Side-chain changes in a minibinder against a DUF4279 domain-containing protein

The target, a DUF4279 domain-containing protein from Alphaproteobacteria: MSNIVPFGGRKQDGADSEGETQRRFELQLFIKHPSTDPAEITAAVGLEPKIQSRVGDARKTPKGAPLPGVYPDTSWRYSERHHVEKQWFASRVEELVDRLLPHKAFLLSLRESGGRTWIIVEFLGDGYFGDEIPLRTLAKLVELGLDFGIEVFAVPQN

The starting 63-residue minibinder: MKKIDLFIKAHELLKNSYSDDEILDIFFEFLDNMGYDNPITSGSIDEEEMELIIKVVKEYYNE

Folding the sequences together gives this model.
Amino acid sequence: MSNIVPFGGRKQDGADSEGETQRRFELQLFIKHPSTDPAEITAAVGLEPKIQSRVGDARKTPKGAPLPGVYPDTSWRYSERHHVEKQWFASRVEELVDRLLPHKAFLLSLRESGGRTWIIVEFLGDGYFGDEIPLRTLAKLVELGLDFGIEVFAVPQN
Amino acid sequence: MKKIDLFIKAHELLKNSYSDDEILDIFFEFLDNMGYDNPITSGSIDEEEMELIIKVVKEYYNE
């Protein structure tokens, strides 16, 4: 626990971009579906995925080499990486959710046909990651049928 | 084996060549390419799949 919030403010080293202990997170819309083509998801929500795969396609490494087996479902992941923000993750979650509100019917249809949908916040590193998700944002998540997920990946110290 | 345990192994293999951000990207690219259903779910990774993931990570990123 190296978070010393009461001591002299945040990252007082001043310009240590190489220090890379600054607060950062990944914000994602993640969708898994038993049958939908990932291109249909892109067309419907207007977000370009970081990675996608289509159910039934042969598995491949990121560089295209074959792997055994096929994908058991469609996977679609849109991702934003954020570093050193005055607005922390809750406001970024609300901004993304607000962009998705016009697509409510499509998102609900994915869940009704067996899909799973999440807004995910992922933290990498150590330190304090607290924020407040207000009721208005939680209500929008419920309205869109989006689960909210949190992952923390603490870097091993050797 | 849980997802965090696999991440720790991948990090150990890659830390001398890649930043932590890059390692996380590589890790999720391999999980997605291996067809895991949910990045949040902590389900067990089959030992044969774990060995395949570790082998591919070593061959492609830690030559």

The target's strands present hydrophobic side chains, including Trp118, Ile120, Leu124 and Phe153, among charged ones such as Arg24, Arg77, Arg81 and Glu122. Its loops around Thr61 and Pro156 complete the site. Every structure and outcome here is computed, and nothing has been measured.

Each trial changes the template, meaning the best binder so far. The first template is the starting design, which has no reliable placement on the target.

1. Changing Met34 to Ile and Asn38 to Gln has a neutral influence on predicted binding. These conservative swaps, in helix 2 and the following loop, leave the placement uncertain, and neither is kept.

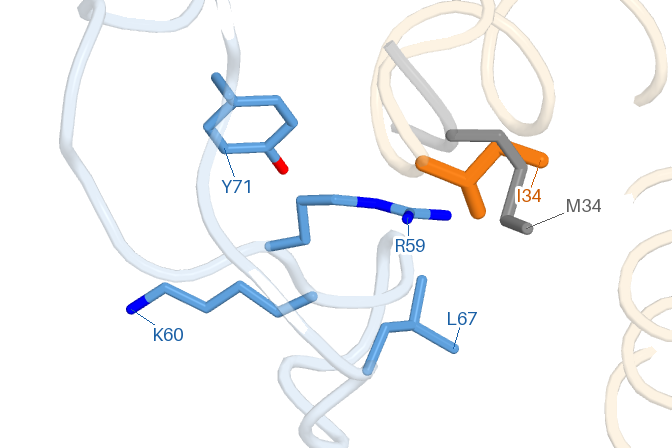
Met34 to Ile, with the old side chain in gray, the new in orange, and target Arg59, Lys60, Leu67 and Tyr71 in blue. These views use one predicted model apiece and draw its polar contacts as dashes; the text follows the consensus of the predictions, so the two can differ.

2. Per the model, changing Ile8 to Val, Asp32 to Tyr and Leu52 to Gln probably leaves recognition as it was. Val8 meets target Pro156, and Gln52 grazes target Leu67. Tyr32 lies against target Ile51 and Arg77 and hydrogen bonds to Glu122. These plausible contacts bring no advantage, so the template stays.

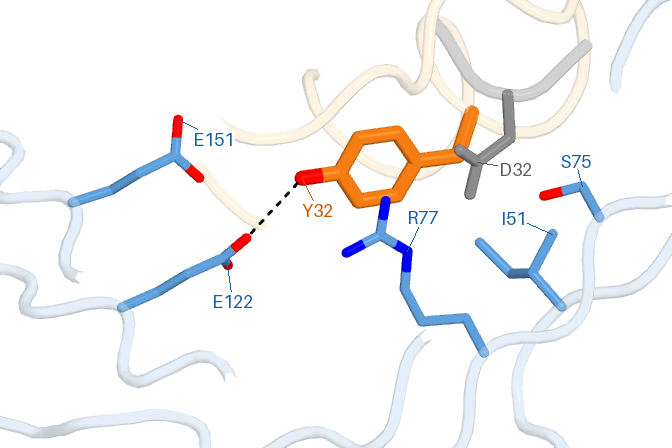
Asp32 to Tyr, with target Ile51, Arg77 and Glu122.

3. With Asp32 to Glu, the binder is predicted to be on par with the template. The longer acid in helix 2 touches target Ile51 and forms a salt bridge with Arg77, but its extra reach shows no benefit and Asp stays.

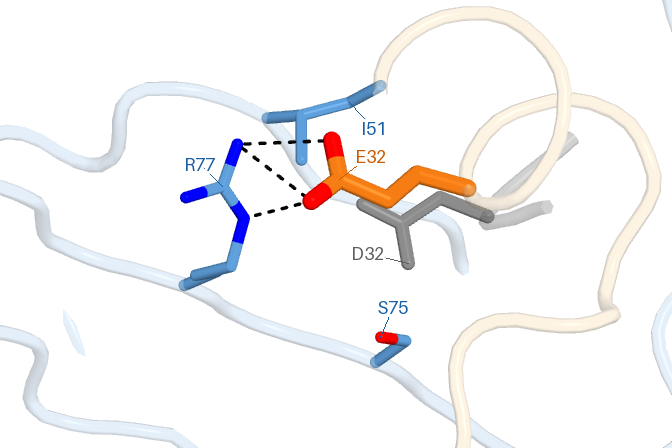
Asp32 to Glu, with target Ile51, Ser75 and Arg77.

4. Changing Asp32 to Ser and Asn33 to Phe is neutral for modelled binding. Ser32 hydrogen bonds to target Arg77, while Phe33 rests against target Ile51, Thr61 and Pro62. The starting design remains the template.

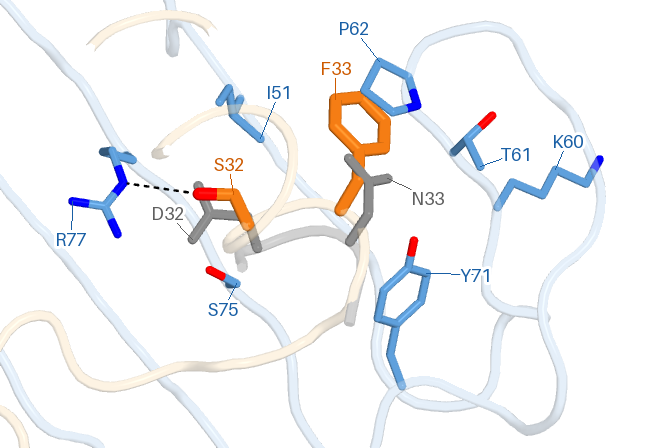
Asn33 to Phe and Asp32 to Ser, with target Ile51, Thr61, Pro62 and Arg77.

5. Asp21 to Leu probably leaves predicted recognition unchanged. Trading a charge for a hydrophobic group in helix 2 still gives no dependable pose, and the change is dropped.

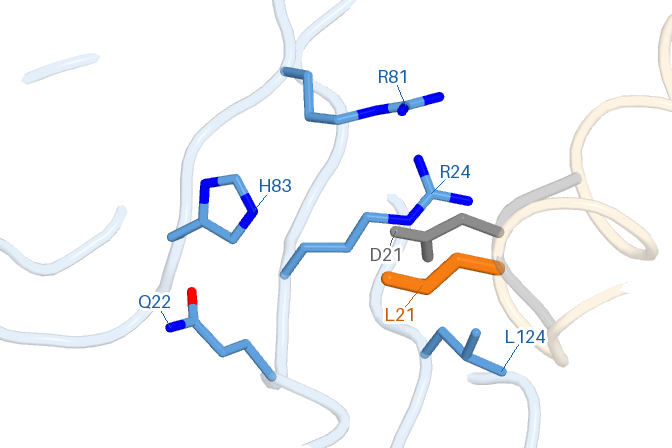
Asp21 to Leu, with target Arg24, Arg81 and Leu124.

6. With Phe7 to Tyr, Ile40 to Phe and Tyr60 to Glu, the binder is predicted to be tighter than the template. Tyr7 in helix 1 meets target Phe153 and Pro156. In the loop, Phe40 lies against target Trp118, Ile120, Gly149 and Glu151, a partly hydrophobic patch suited to a ring. Glu60 in helix 3 hydrogen bonds to target Thr61 and the Lys63 backbone. The credit cannot be divided, and all three carry forward.

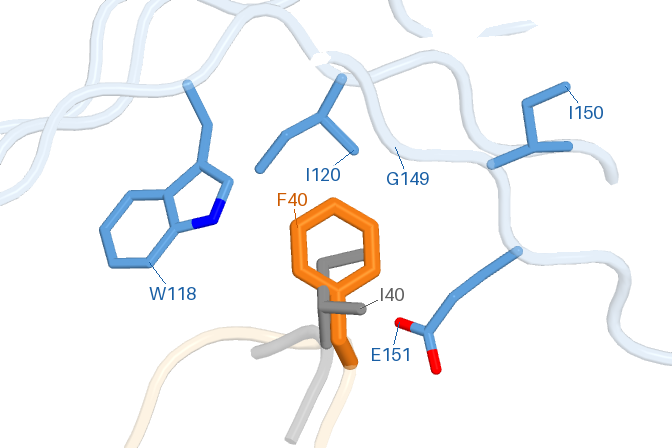
Ile40 to Phe, with target Trp118, Ile120, Gly149 and Glu151.

7. Changing Asp25 to Glu and Glu60 to Trp disfavors predicted binding. Asp25 in helix 2 pairs with target Arg81, though close to the like-charged Glu26, and Glu60 holds the target's Thr61 loop. The variant has no reliable placement, perhaps partly because Trp cannot accept hydrogen bonds as a carboxylate does. Both changes are dropped.

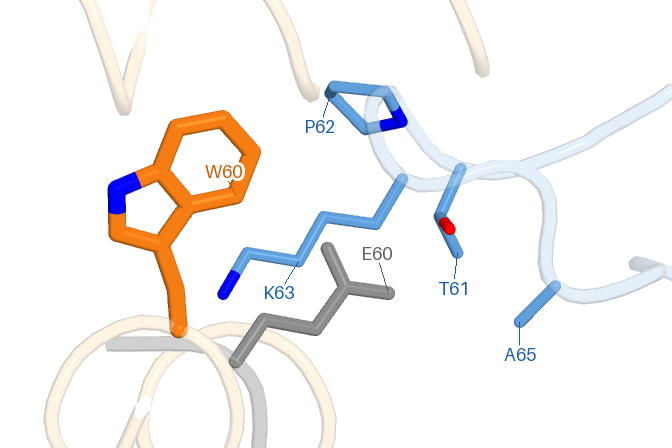
Glu60 to Trp, with target Thr61, Pro62 and Lys63.

8. Per the model, Thr41 to Gly probably leaves recognition intact. This loop threonine only brushes target Glu151, so there seems little to lose when Gly makes no lasting contact. Packing against target Pro156 passes from binder Tyr7 to Ile8. The template keeps Thr.

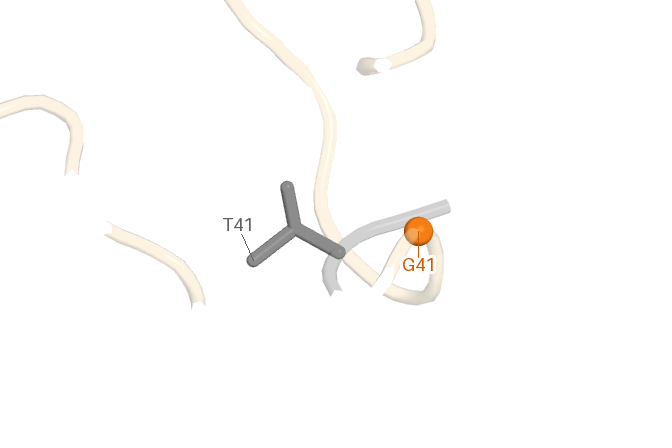
Thr41 to Gly, with no target residue near enough to draw.

9. With Asp25 to Tyr, Phe40 to Trp and Tyr61 to Asp, the binder is expected to be looser than the template. The changes remove the acid paired with target Arg81, enlarge the ring against target Trp118 and Ile120, and remove the ring against target Lys63. Any of these could explain why the pose becomes uncertain, and none is kept.

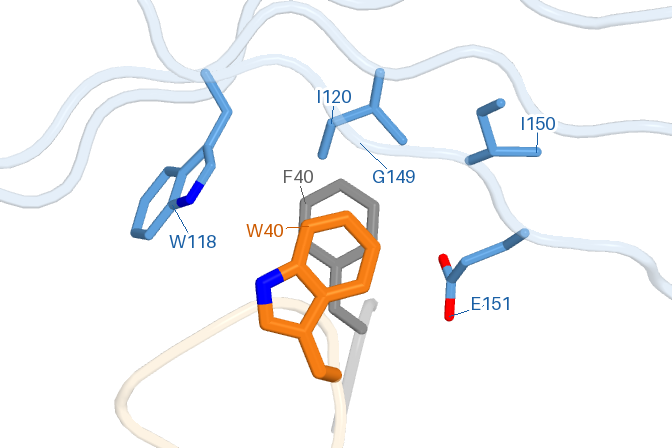
Phe40 to Trp, with target Trp118, Ile120 and Glu151.

10. Asp21 to Ser favors predicted binding. Asp forms a salt bridge with target Arg24, whereas Ser hydrogen bonds to both Arg24 and Arg81 and adds a backbone hydrogen bond to Arg24. A small hydroxyl may fit beside these arginines better than a carboxylate, despite lacking the charge. Ser21 joins the template.

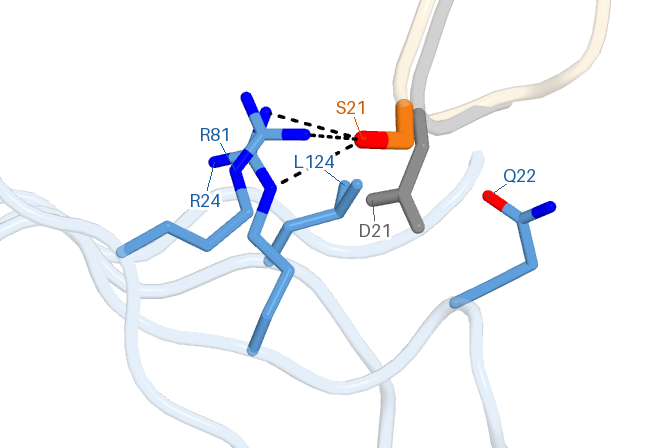
Asp21 to Ser, with target Arg24 and Arg81.

11. Per the model, changing Ser19 to Leu and Leu52 to Lys probably impairs recognition severely. Loop residue Ser19 has no persistent target contact, while Leu52 in helix 3 sits against target Leu67. Putting a charge into that hydrophobic contact may be why the binder loses its reliable pose, although Leu19 could contribute. Both are discarded.

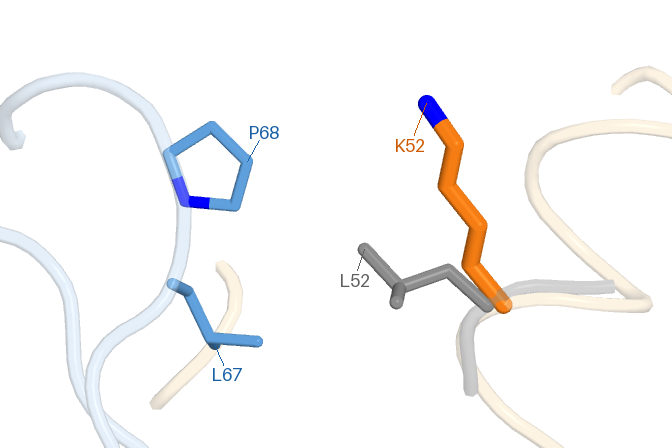
Leu52 to Lys, with target Leu67 and Pro68.

12. With Phe28 to Asn and Asn33 to Ala, both in helix 2, predicted binding is tighter than the template's. Phe28 lies against target Glu122 and Phe153, whereas Asn hydrogen bonds to Glu122, plausibly a better match for an acid. Ala33 preserves the contacts with target Thr61, Pro62 and Tyr71. Elsewhere, binder Lys3 gains a salt bridge with target Glu151, while binder Pro39 leaves target Phe30 and Trp118. Both changes carry forward, their separate contributions unknown.

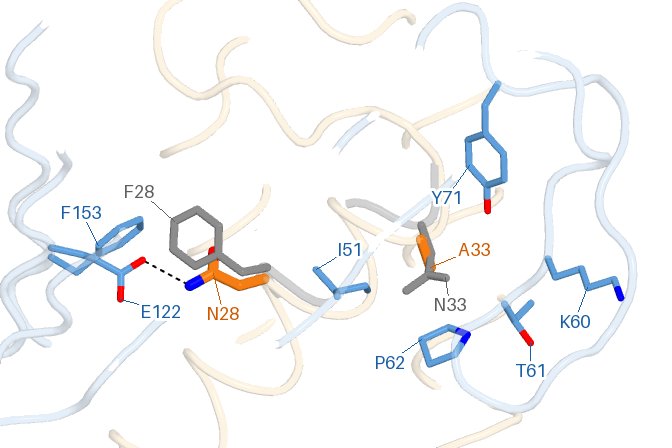
Asn33 to Ala and Phe28 to Asn, with target Thr61, Pro62, Tyr71, Glu122 and Phe153.

13. Changing Leu24 to His and Glu60 to Asp strongly disfavors predicted binding. His keeps Leu's packing against target Glu122, Leu124 and Phe153 and adds hydrogen bonds to Arg24 and Glu122, but burying a polar ring may be costly. The shorter Asp60 loses a hydrogen bond to the target's Lys63 backbone, and binder Ser21 loses its bond to target Arg81. Either change could be responsible, and neither stays.

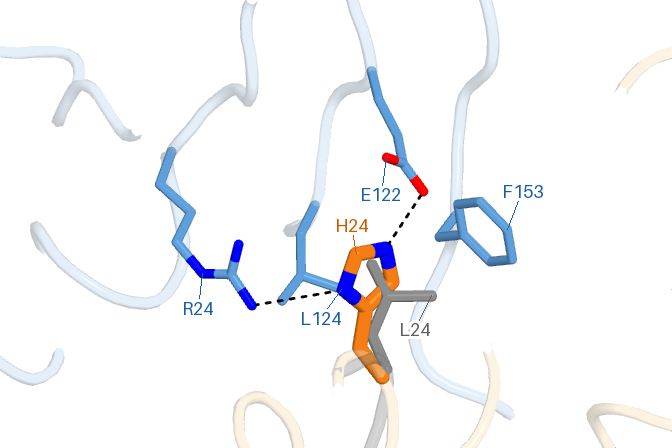
Leu24 to His, with target Arg24, Glu122, Leu124 and Phe153.

14. Leu24 to Phe probably impairs modelled recognition. The ring keeps Leu's partners and also reaches target Arg24, but binder Ser21, Asn28 and Glu60 lose hydrogen bonds to target Arg81, Glu122 and Lys63, respectively. Extra bulk may disturb how helix 2 sits. Leu stays.

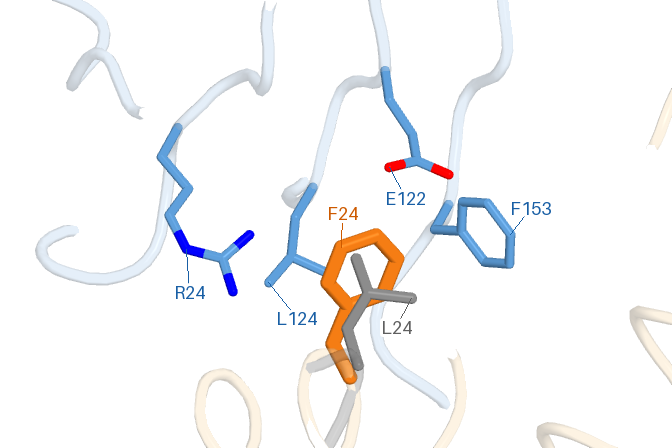
Leu24 to Phe, with target Arg24, Glu122, Leu124 and Phe153.

15. With Glu60 to Trp alone, the binder is predicted to be looser than the template. Trp leans on target Pro62 and Lys63 but gives up the hydrogen bonds to Thr61 and Lys63. A new salt bridge from binder Asp25 to target Lys50 apparently fails to compensate, and Glu stays.

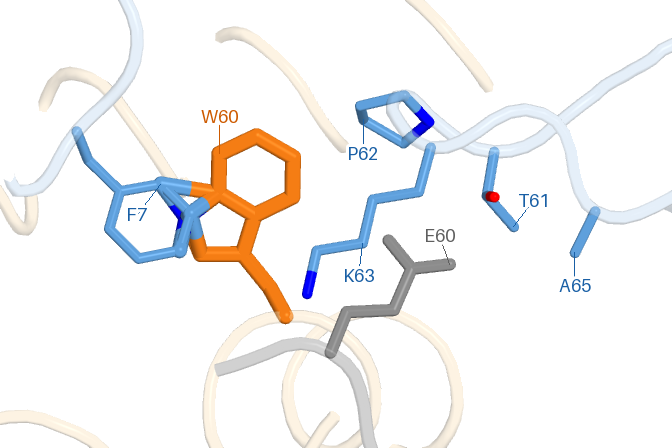
Glu60 to Trp, with target Phe7, Thr61, Pro62 and Lys63.

16. Changing His11 to Tyr and Asn38 to Gly disfavors computed binding. Tyr11 in helix 1 extends the contact with target Pro156 to Val155. Asn38 rests against target Phe30 and Trp118, whereas Gly makes only glancing contacts. Binder Asp37 also loses its backbone hydrogen bond to target Arg77, suggesting a slacker loop. The pair is dropped.

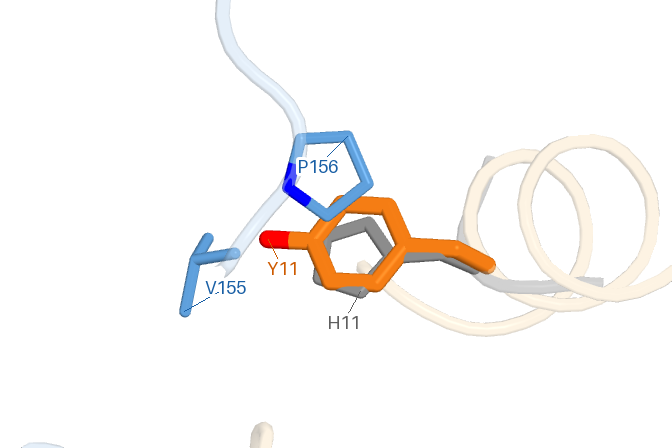
His11 to Tyr, with target Val155 and Pro156.

17. Per the model, changing binder Phe30 to Val probably enhances recognition. Both side chains touch target Pro62 from helix 2, but with Val, binder Tyr61 reaches that proline too. The smaller residue may let helix 3 settle against the target loop. Val30 carries forward.

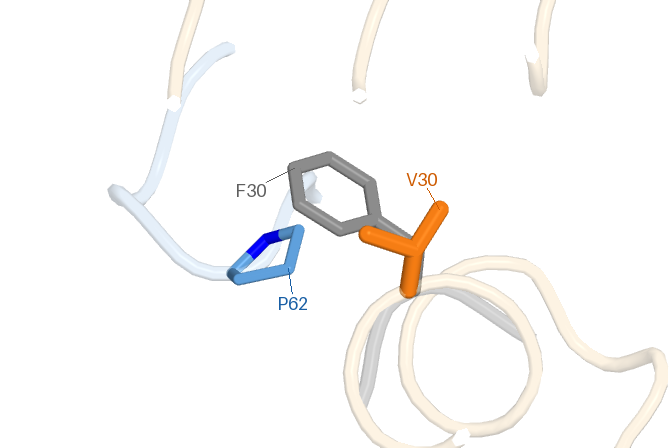
Binder Phe30 to Val, with target Pro62.

18. With Asp37 to Gly and Met50 to Phe, predicted binding is on par with the template. Gly keeps the backbone hydrogen bond to target Arg77 but loses Asp's contacts with target Phe30, Lys32 and Ser75, including a salt bridge. Binder position 50 makes no lasting target contact either way. The contacts do not explain the tie, and the template stays.

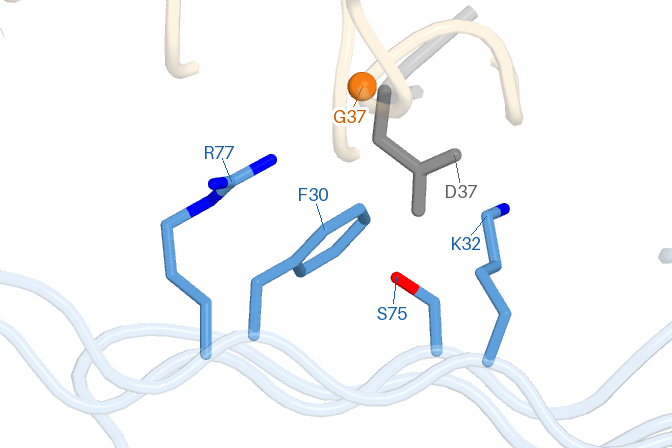
Asp37 to Gly, with target Phe30, Lys32, Ser75 and Arg77.

19. His11 to Tyr alone has a neutral influence on predicted binding. Tyr again touches target Val155 as well as Pro156, without benefit, and is not kept. This points to Gly38 as the likelier problem in trial 16, although the template has changed since.

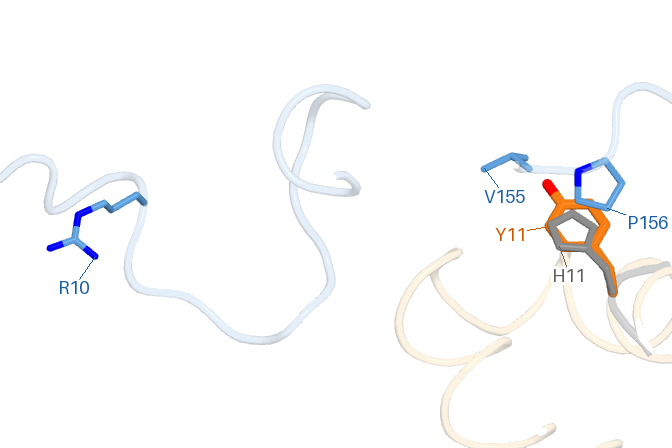
His11 to Tyr, with target Arg10, Val155 and Pro156.

The best design comes from trial 17 and carries Tyr7, Ser21, Asn28, Val30, Ala33, Phe40 and Glu60. It has a confidently modelled interface and is predicted to bind far better than the start.

Its sequence: MKKIDLYIKAHELLKNSYSDSEILDIFNEVLDAMGYDNPFTSGSIDEEEMELIIKVVKEEYNE

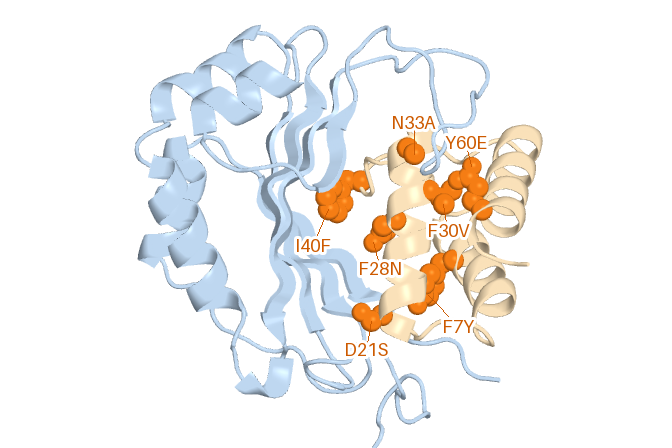
The final complex, with the target pale blue, the binder pale orange and side chains that differ from the start as orange spheres.

Along binder helix 2, the predictions favor modest side chains matched to their neighbors: Ser21 and acidic Asp25 at target Arg24 and Arg81, aliphatic Leu24 on target Leu124 and Phe153, and compact Val30 at target Pro62. Polar Asn28, facing target Glu122, and small Ala33 are favored as a pair.

Beyond that helix, they favor a set introduced together: aromatic Tyr7 at target Phe153 and Pro156, aromatic Phe40 at target Trp118 and Ile120, and the long acid Glu60 at target Thr61 and Lys63. They argue against Phe at binder position 24 and Trp at 60, where added bulk comes with lost hydrogen bonds. On the less direct evidence of combined changes, they also favor keeping Asn38 and hydrophobic Leu52, and avoiding His24 and Asp60.